Client: The target is a bacterial adenylate cyclase: MPRNIEIKARVADLDALEARVAPLADAGPTPIAQDDSFFACPNGRLKLRAFSAEAGELIFYRRADSAGPKASHYVRSPSAAPDSLREALAQALGPAGRVVKQRRLYLVGRTRVHLDRVEGLGSFMELEVVLRDDEPEAAGVAEAQALMARLGIAPEQLVEGAYVDLLAAAAR

The starting minibinder is: DDNHKYPGFRRVMPVDLEDGSQAELYYNAEAKIARFVSEYFMVDKDAKSIDEADRLFFKFLLENGKQPFFLDF

This is the structural model for those sequences.
Amino acid sequence: MPRNIEIKARVADLDALEARVAPLADAGPTPIAQDDSFFACPNGRLKLRAFSAEAGELIFYRRADSAGPKASHYVRSPSAAPDSLREALAQALGPAGRVVKQRRLYLVGRTRVHLDRVEGLGSFMELEVVLRDDEPEAAGVAEAQALMARLGIAPEQLVEGAYVDLLAAAAR
Amino acid sequence: DDNHKYPGFRRVMPVDLEDGSQAELYYNAEAKIARFVSEYFMVDKDAKSIDEADRLFFKFLLENGKQPFFLDF
Repeated sequence: MPRNIEIKARVADLDALEARVAPLADAGPTPIAQDDSFFACPNGRLKLRAFSAEAGELIFYRRADSAGPKASHYVRSPSAAPDSLREALAQALGPAGRVVKQRRLYLVGRTRVHLDRVEGLGSFMELEVVLRDDEPEAAGVAEAQALMARLGIAPEQLVEGAYVDLLAAAAR
Repeated sequence: DDNHKYPGFRRVMPVDLEDGSQAELYYNAEAKIARFVSEYFMVDKDAKSIDEADRLFFKFLLENGKQPFFLDF
């Protein structure tokens, strides 16, 4: 099972951050558009990720909300008809939010650096350090913190919630 | 120690891919060889260290259209 250390930070000037990321990167930028619809789910989180009218993926997962490193367990089920699946799940379970973002992906070693513009929230970055099988979580945390320092990401910029939760809080 | 699948190699990490498949990185520290494996490929690269093996692996995945899956919770 893959294990990742993930952190999320609010970023005031994403273009300035990208200028710092690009010289460090082994690869990128790769532009990615994501459109995630969430549904009420009693035993975890359930979302439908749409790539197009003919391609999407239903994802069930569990995790604790925290600013620190997280392990994730997920189940993925592809769909050739995401629009009708979205409607069915919304009617059956009830909608629980929608996150639309434009992402630019860079690779720095085994770390994925995501530069996100999130509709309704603004600009964020995420780091995802892929752990090795025999590696304690602390080693991945140290690697993430070292990269944060090189990129000028201060600890007070870190956020705990998922984008869908941050959107819900902003609407209140 | 369960490295019997490829003698001399140890599995470093699995990575779930966007297309629903899994890629794996193996490393042979004595031979200085990284091995990238999925049901669709097996590729060996010279790698002086496990850190270099990591970098080459993710670069290979991206350059060959094998985007890693990111949950984005």

Consultant: Every structure and effect on binding described here comes from computation, not experiment.

Client: What does Glu18Leu do in the loop after the binder's first strand?

Consultant: It is predicted to diminish binding. Glu18 makes a backbone hydrogen bond to target Arg76, whereas leucine only grazes that residue and target Phe51. The starting design remains the template.

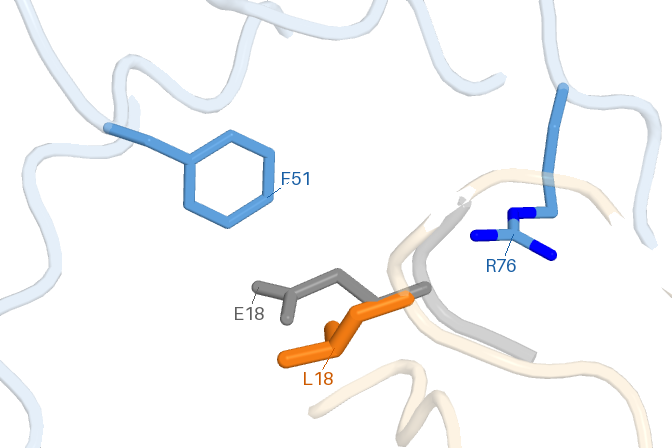
Glu18Leu beside target Phe51 and Arg76, with the old side chain gray, the new one orange and target residues blue. Throughout, dashed lines are the polar contacts of just the one model drawn; the text counts only contacts that most of the models share.

Client: What about combining Met13Trp, Asp16Leu and Leu71Val?

Consultant: This candidate is strongly disfavored by the calculation. In the template's first strand, Met13 touches target Val130 and Arg132, and Asp16 hydrogen-bonds to target Tyr74. Leu71, in the C-terminal tail, rests against target Tyr61 and Tyr74. The mutant cannot be placed reliably, so no single mutation can be blamed.

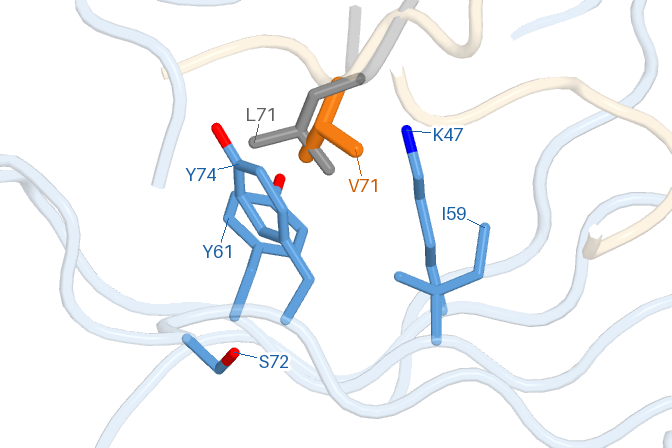
Leu71Val among target Lys47, Ile59, Tyr61 and Tyr74.

Client: And Leu17Lys, in the first strand?

Consultant: It is expected to reduce affinity. The backbone hydrogen bond to target Arg76 survives, and binder Phe58 even gains packing, so the contacts don't explain the decline.

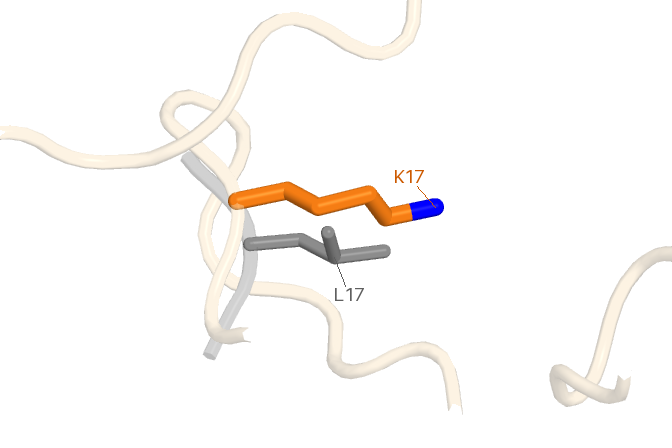
Leu17Lys, with no target residue near enough to show.

Client: How do Phe58Val and Lys59Glu in the helix fare with Pro68Asn in the tail?

Consultant: That candidate is expected to be a much weaker binder. In the template, Phe58 lies against target Arg110 and Val130, Lys59 skims target Asp26 and Leu107, and Pro68 meets target Arg112. Losing the aromatic ring may matter, but the mutations come together and yield no trustworthy bound structure.

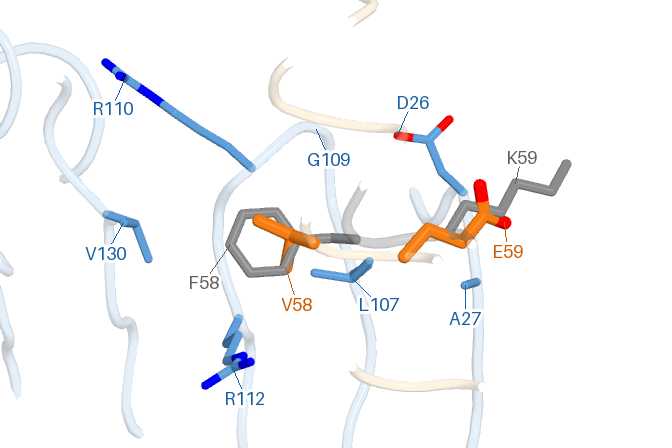
Phe58Val and Lys59Glu near target Asp26, Leu107, Arg110 and Val130.

Client: What happens with Asn3Arg, in the binder's N-terminal loop?

Consultant: It is predicted to boost binding, and this candidate becomes the template. Neither residue touches the target consistently, so the contacts offer no reason for the gain.

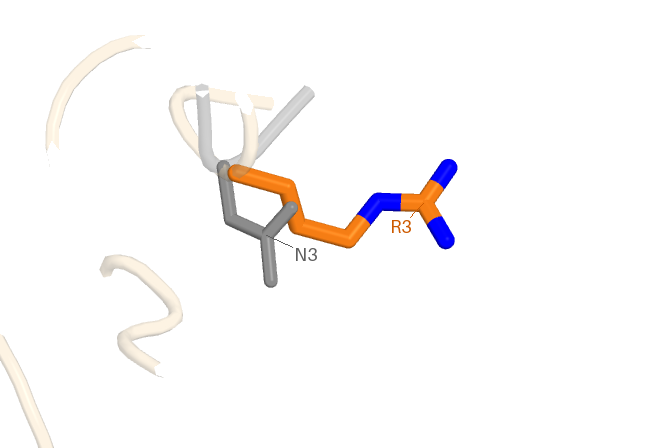
Asn3Arg, with no target residue close enough to draw.

Client: How about Asp16Val with Asp54Glu and Phe58His in the helix?

Consultant: Predicted binding is essentially unchanged, so the template stays. Val16 loses the hydrogen bond to target Tyr74. Glu54 keeps the salt bridge to target Arg132 and adds one to Arg110, while His58 hydrogen-bonds to target Arg112. Gains and losses may cancel.

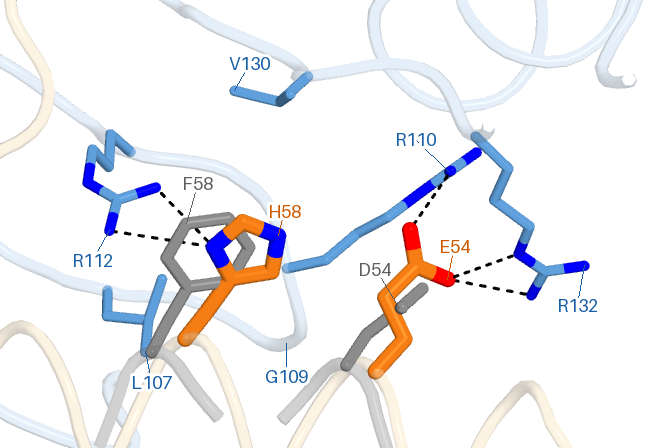
Phe58His and Asp54Glu with target Arg110, Arg112, Val130 and Arg132.

Client: What does Phe69Met do in the tail?

Consultant: It is disfavored by the calculation. Phe69 nestles against target Ile59, Tyr74 and Arg76, but methionine misses Ile59. Neighboring binder Phe70 also loses target Ile32 and Leu105, suggesting that the Phe69 ring helps seat the tail.

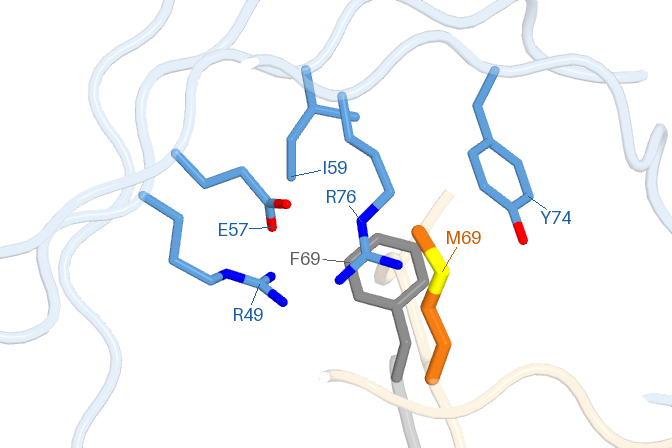
Phe69Met beside target Ile59, Tyr74 and Arg76.

Client: And a charge there, Phe69Asp?

Consultant: This is expected to reduce affinity. Aspartate forms a salt bridge with target Arg76 but gives up Ile59 and Tyr74. The charge pair apparently cannot replace hydrophobic packing.

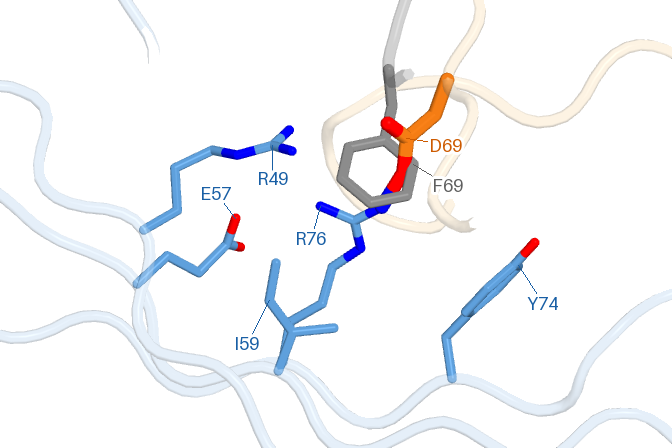
Phe69Asp among target Ile59, Tyr74 and Arg76.

Client: What about Arg55Gln in the helix?

Consultant: The candidate is expected to be a weaker binder. Glutamine still touches target Asp26 and Gly109, but the template's salt bridge to Asp26 becomes a hydrogen bond, probably a poorer match for that acid.

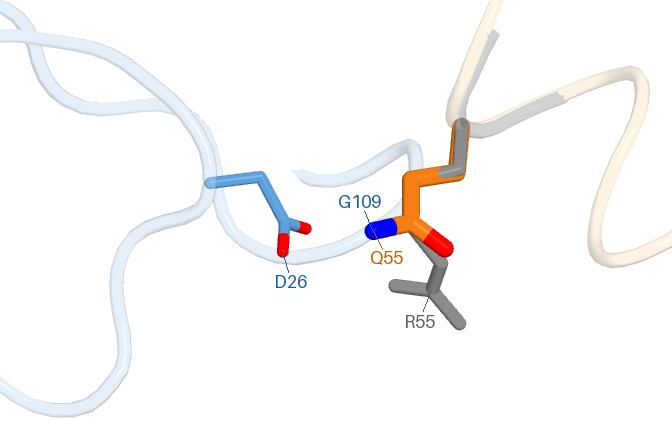
Arg55Gln next to target Asp26 and Gly109.

Client: Suppose Arg11Gln and Pro14Thr in the first strand accompany Leu71Ala?

Consultant: Together they are predicted to diminish binding. Gln11 loses the salt bridge to target Asp133, and Thr14 only brushes target Pro2, where proline packs. Ala71 keeps the backbone hydrogen bonds to target Lys47 and Arg49 but no longer reaches Tyr61 and Tyr74. Any of these losses could contribute.

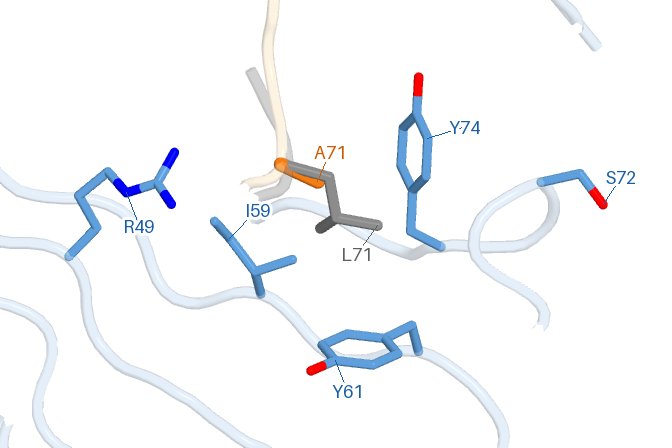
Leu71Ala near target Arg49, Tyr61 and Tyr74.

Client: How does Arg55His compare with the template?

Consultant: The calculation disfavors it. Like glutamine, the mostly neutral histidine hydrogen-bonds to target Asp26 without a salt bridge. Both candidates also lose contact between binder Leu62 and target Thr30, so charge may be only part of the reason.

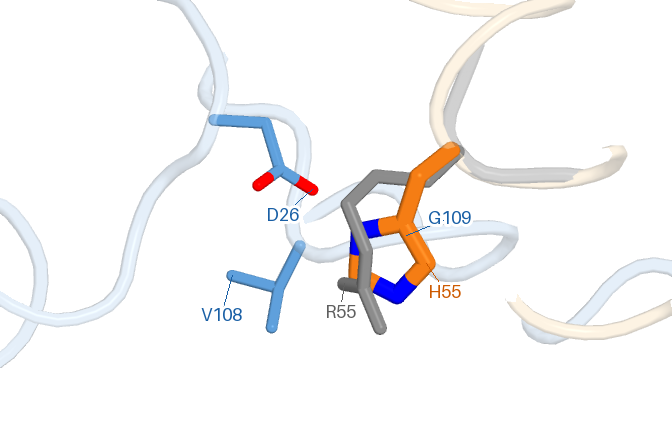
Arg55His beside target Asp26, Val108 and Gly109.

Client: What does Met13Trp do alone?

Consultant: It is expected to reduce affinity sharply. Tryptophan retains target Val130 and Arg132 and adds Leu131, but binder Pro14 and Asp16 lose target Pro2, and binder Asp54 loses its packing against target Arg110. The bulky ring seems to displace its surroundings, which may also account for the earlier combination containing it.

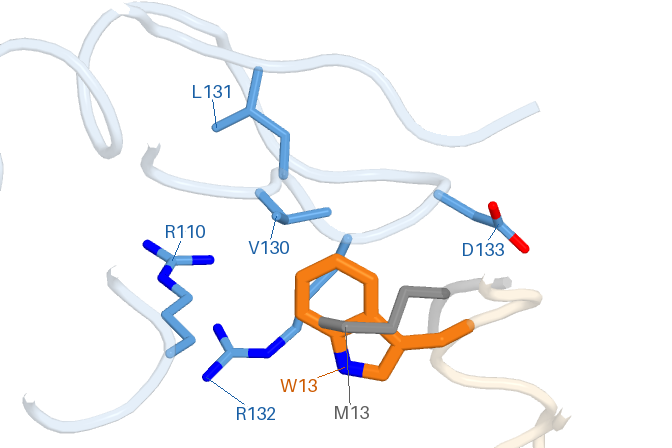
Met13Trp against target Val130, Leu131 and Arg132.

Client: And Phe69His?

Consultant: It is predicted to diminish binding. Histidine hydrogen-bonds to target Arg76 but loses Ile59, and binder Leu71 loses its backbone bonds to target Lys47 and Arg49. Methionine, aspartate and histidine all miss Ile59, suggesting this site needs a large nonpolar ring.

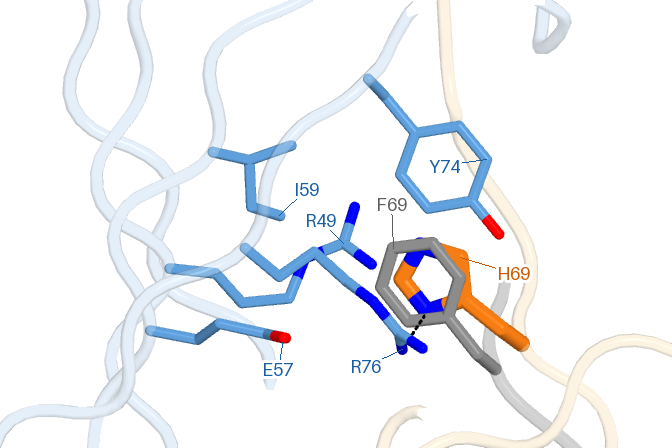
Phe69His with target Arg49, Ile59, Tyr74 and Arg76.

Client: What about Ala34Leu in the third strand, with Gln67Met and Phe73Asp in the tail?

Consultant: This candidate is expected to be a weaker binder. Position 34 has no lasting target contact either way. Met67 settles against target Thr30, Ile32 and Leu105, which glutamine only skims. Asp73 loses target Arg63 but gains a salt bridge to Arg45 and hydrogen bonds to Tyr61 and the Tyr163 backbone. Elsewhere, binder Asp51 loses its salt bridge to target Arg132. The cause remains unclear.

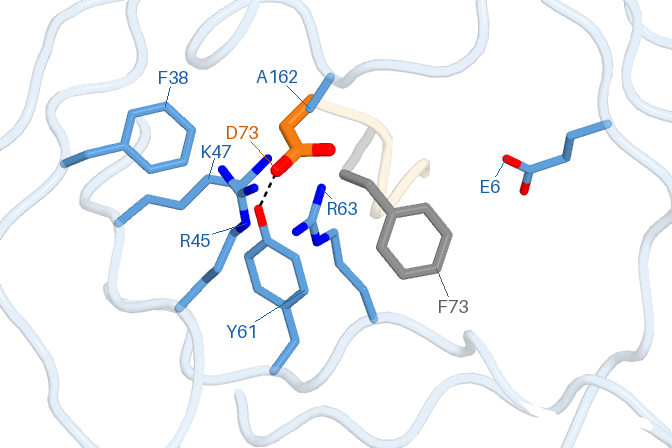
Phe73Asp among target Arg45, Tyr61, Arg63 and Ala162.

Client: How does Asp16Phe fare?

Consultant: It is disfavored by the calculation. The ring touches target Met1, Pro2 and Tyr74 but cannot make aspartate's hydrogen bond to Tyr74, and binder Phe70 changes partners. That polar link may be worth more than the added packing.

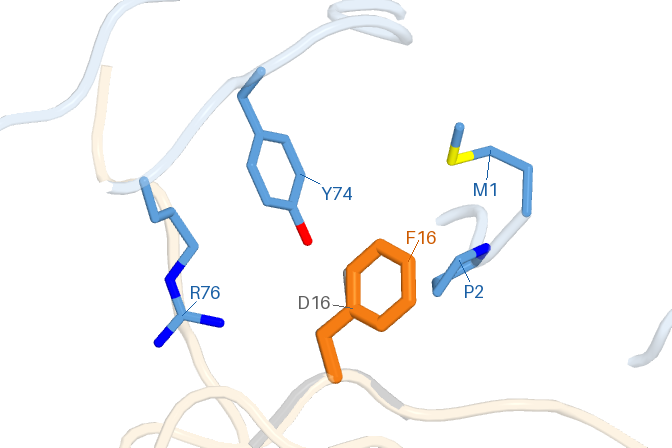
Asp16Phe near target Met1, Pro2 and Tyr74.

Client: What happens with Asp54Glu, Gln67Met and Phe73Arg together?

Consultant: They are expected to enhance affinity greatly, and all enter the template. Glu54 keeps aspartate's contacts with target Arg110 and Arg132, and Met67 rests on target Ile32. Where Phe73 offers only packing, Arg73 forms a salt bridge to target Glu6, a hydrogen bond to Ser72, and backbone hydrogen bonds to Tyr61 and Arg63. That network plausibly helps, though no candidate isolates it. The gain comes despite binder Arg55 losing its salt bridge to target Asp26.

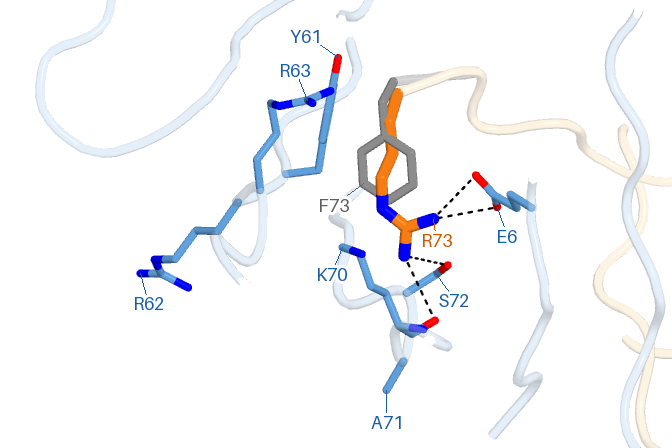
Phe73Arg among target Glu6, Tyr61, Arg63 and Ser72.

Client: What does Glu54Arg do to that template?

Consultant: It is predicted to diminish binding severely. Arginine still touches target Arg132, but the salt bridge disappears, as does packing against target Arg110. A positive charge beside these arginines is probably repelled.

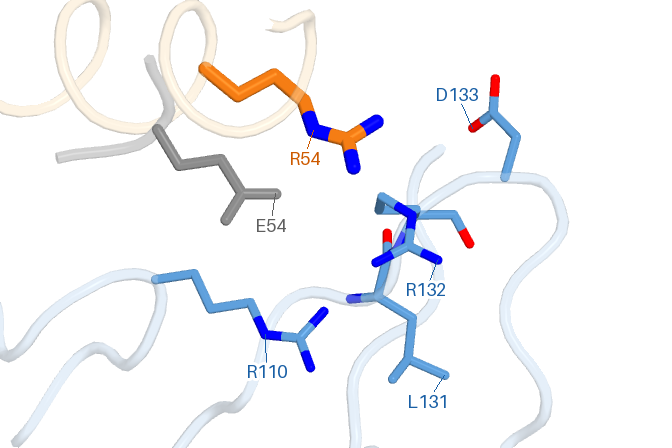
Glu54Arg beside target Arg110 and Arg132.

Client: Which design comes out best overall?

Consultant: The one carrying Asn3Arg, Asp54Glu, Gln67Met and Phe73Arg. It has a confidently modelled interface and is expected to be a much stronger binder than the start.

Its sequence is: DDRHKYPGFRRVMPVDLEDGSQAELYYNAEAKIARFVSEYFMVDKDAKSIDEAERLFFKFLLENGKMPFFLDR

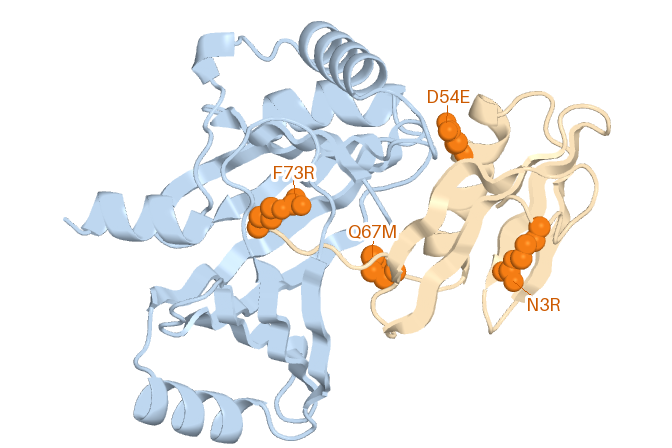
The final complex, with the target pale blue, the binder pale orange and side chains that differ from the start as orange spheres.

Client: So what does this target want from a binder?

Consultant: Along the binder's first strand, the predictions favor slender Met13 against target Val130 and a hydrogen-bonding Asp16 facing target Tyr74, with Glu18 in the following loop. In the helix, they favor an acid at 54 beside target Arg110 and Arg132, and arginine at 55 near target Asp26. In the tail, they favor phenylalanine at 69 against target Ile59. Arginine at 3 is also preferred, for no visible reason.

Support for binder Arg11, Pro14, Phe58, Met67, Leu71 and Arg73 comes only from combined mutations. Binder Phe70 and Asp72 are never varied, but the model packs the former against target Ile32 and Leu105 and pairs the latter with target Arg49, Lys101 and Arg103.

The predictions argue most strongly against tryptophan's bulk at 13 and a positive charge at 54. They also disfavor phenylalanine at 16, lysine at 17, leucine at 18, and trading the nonpolar ring at 69 for a flexible or polar side chain.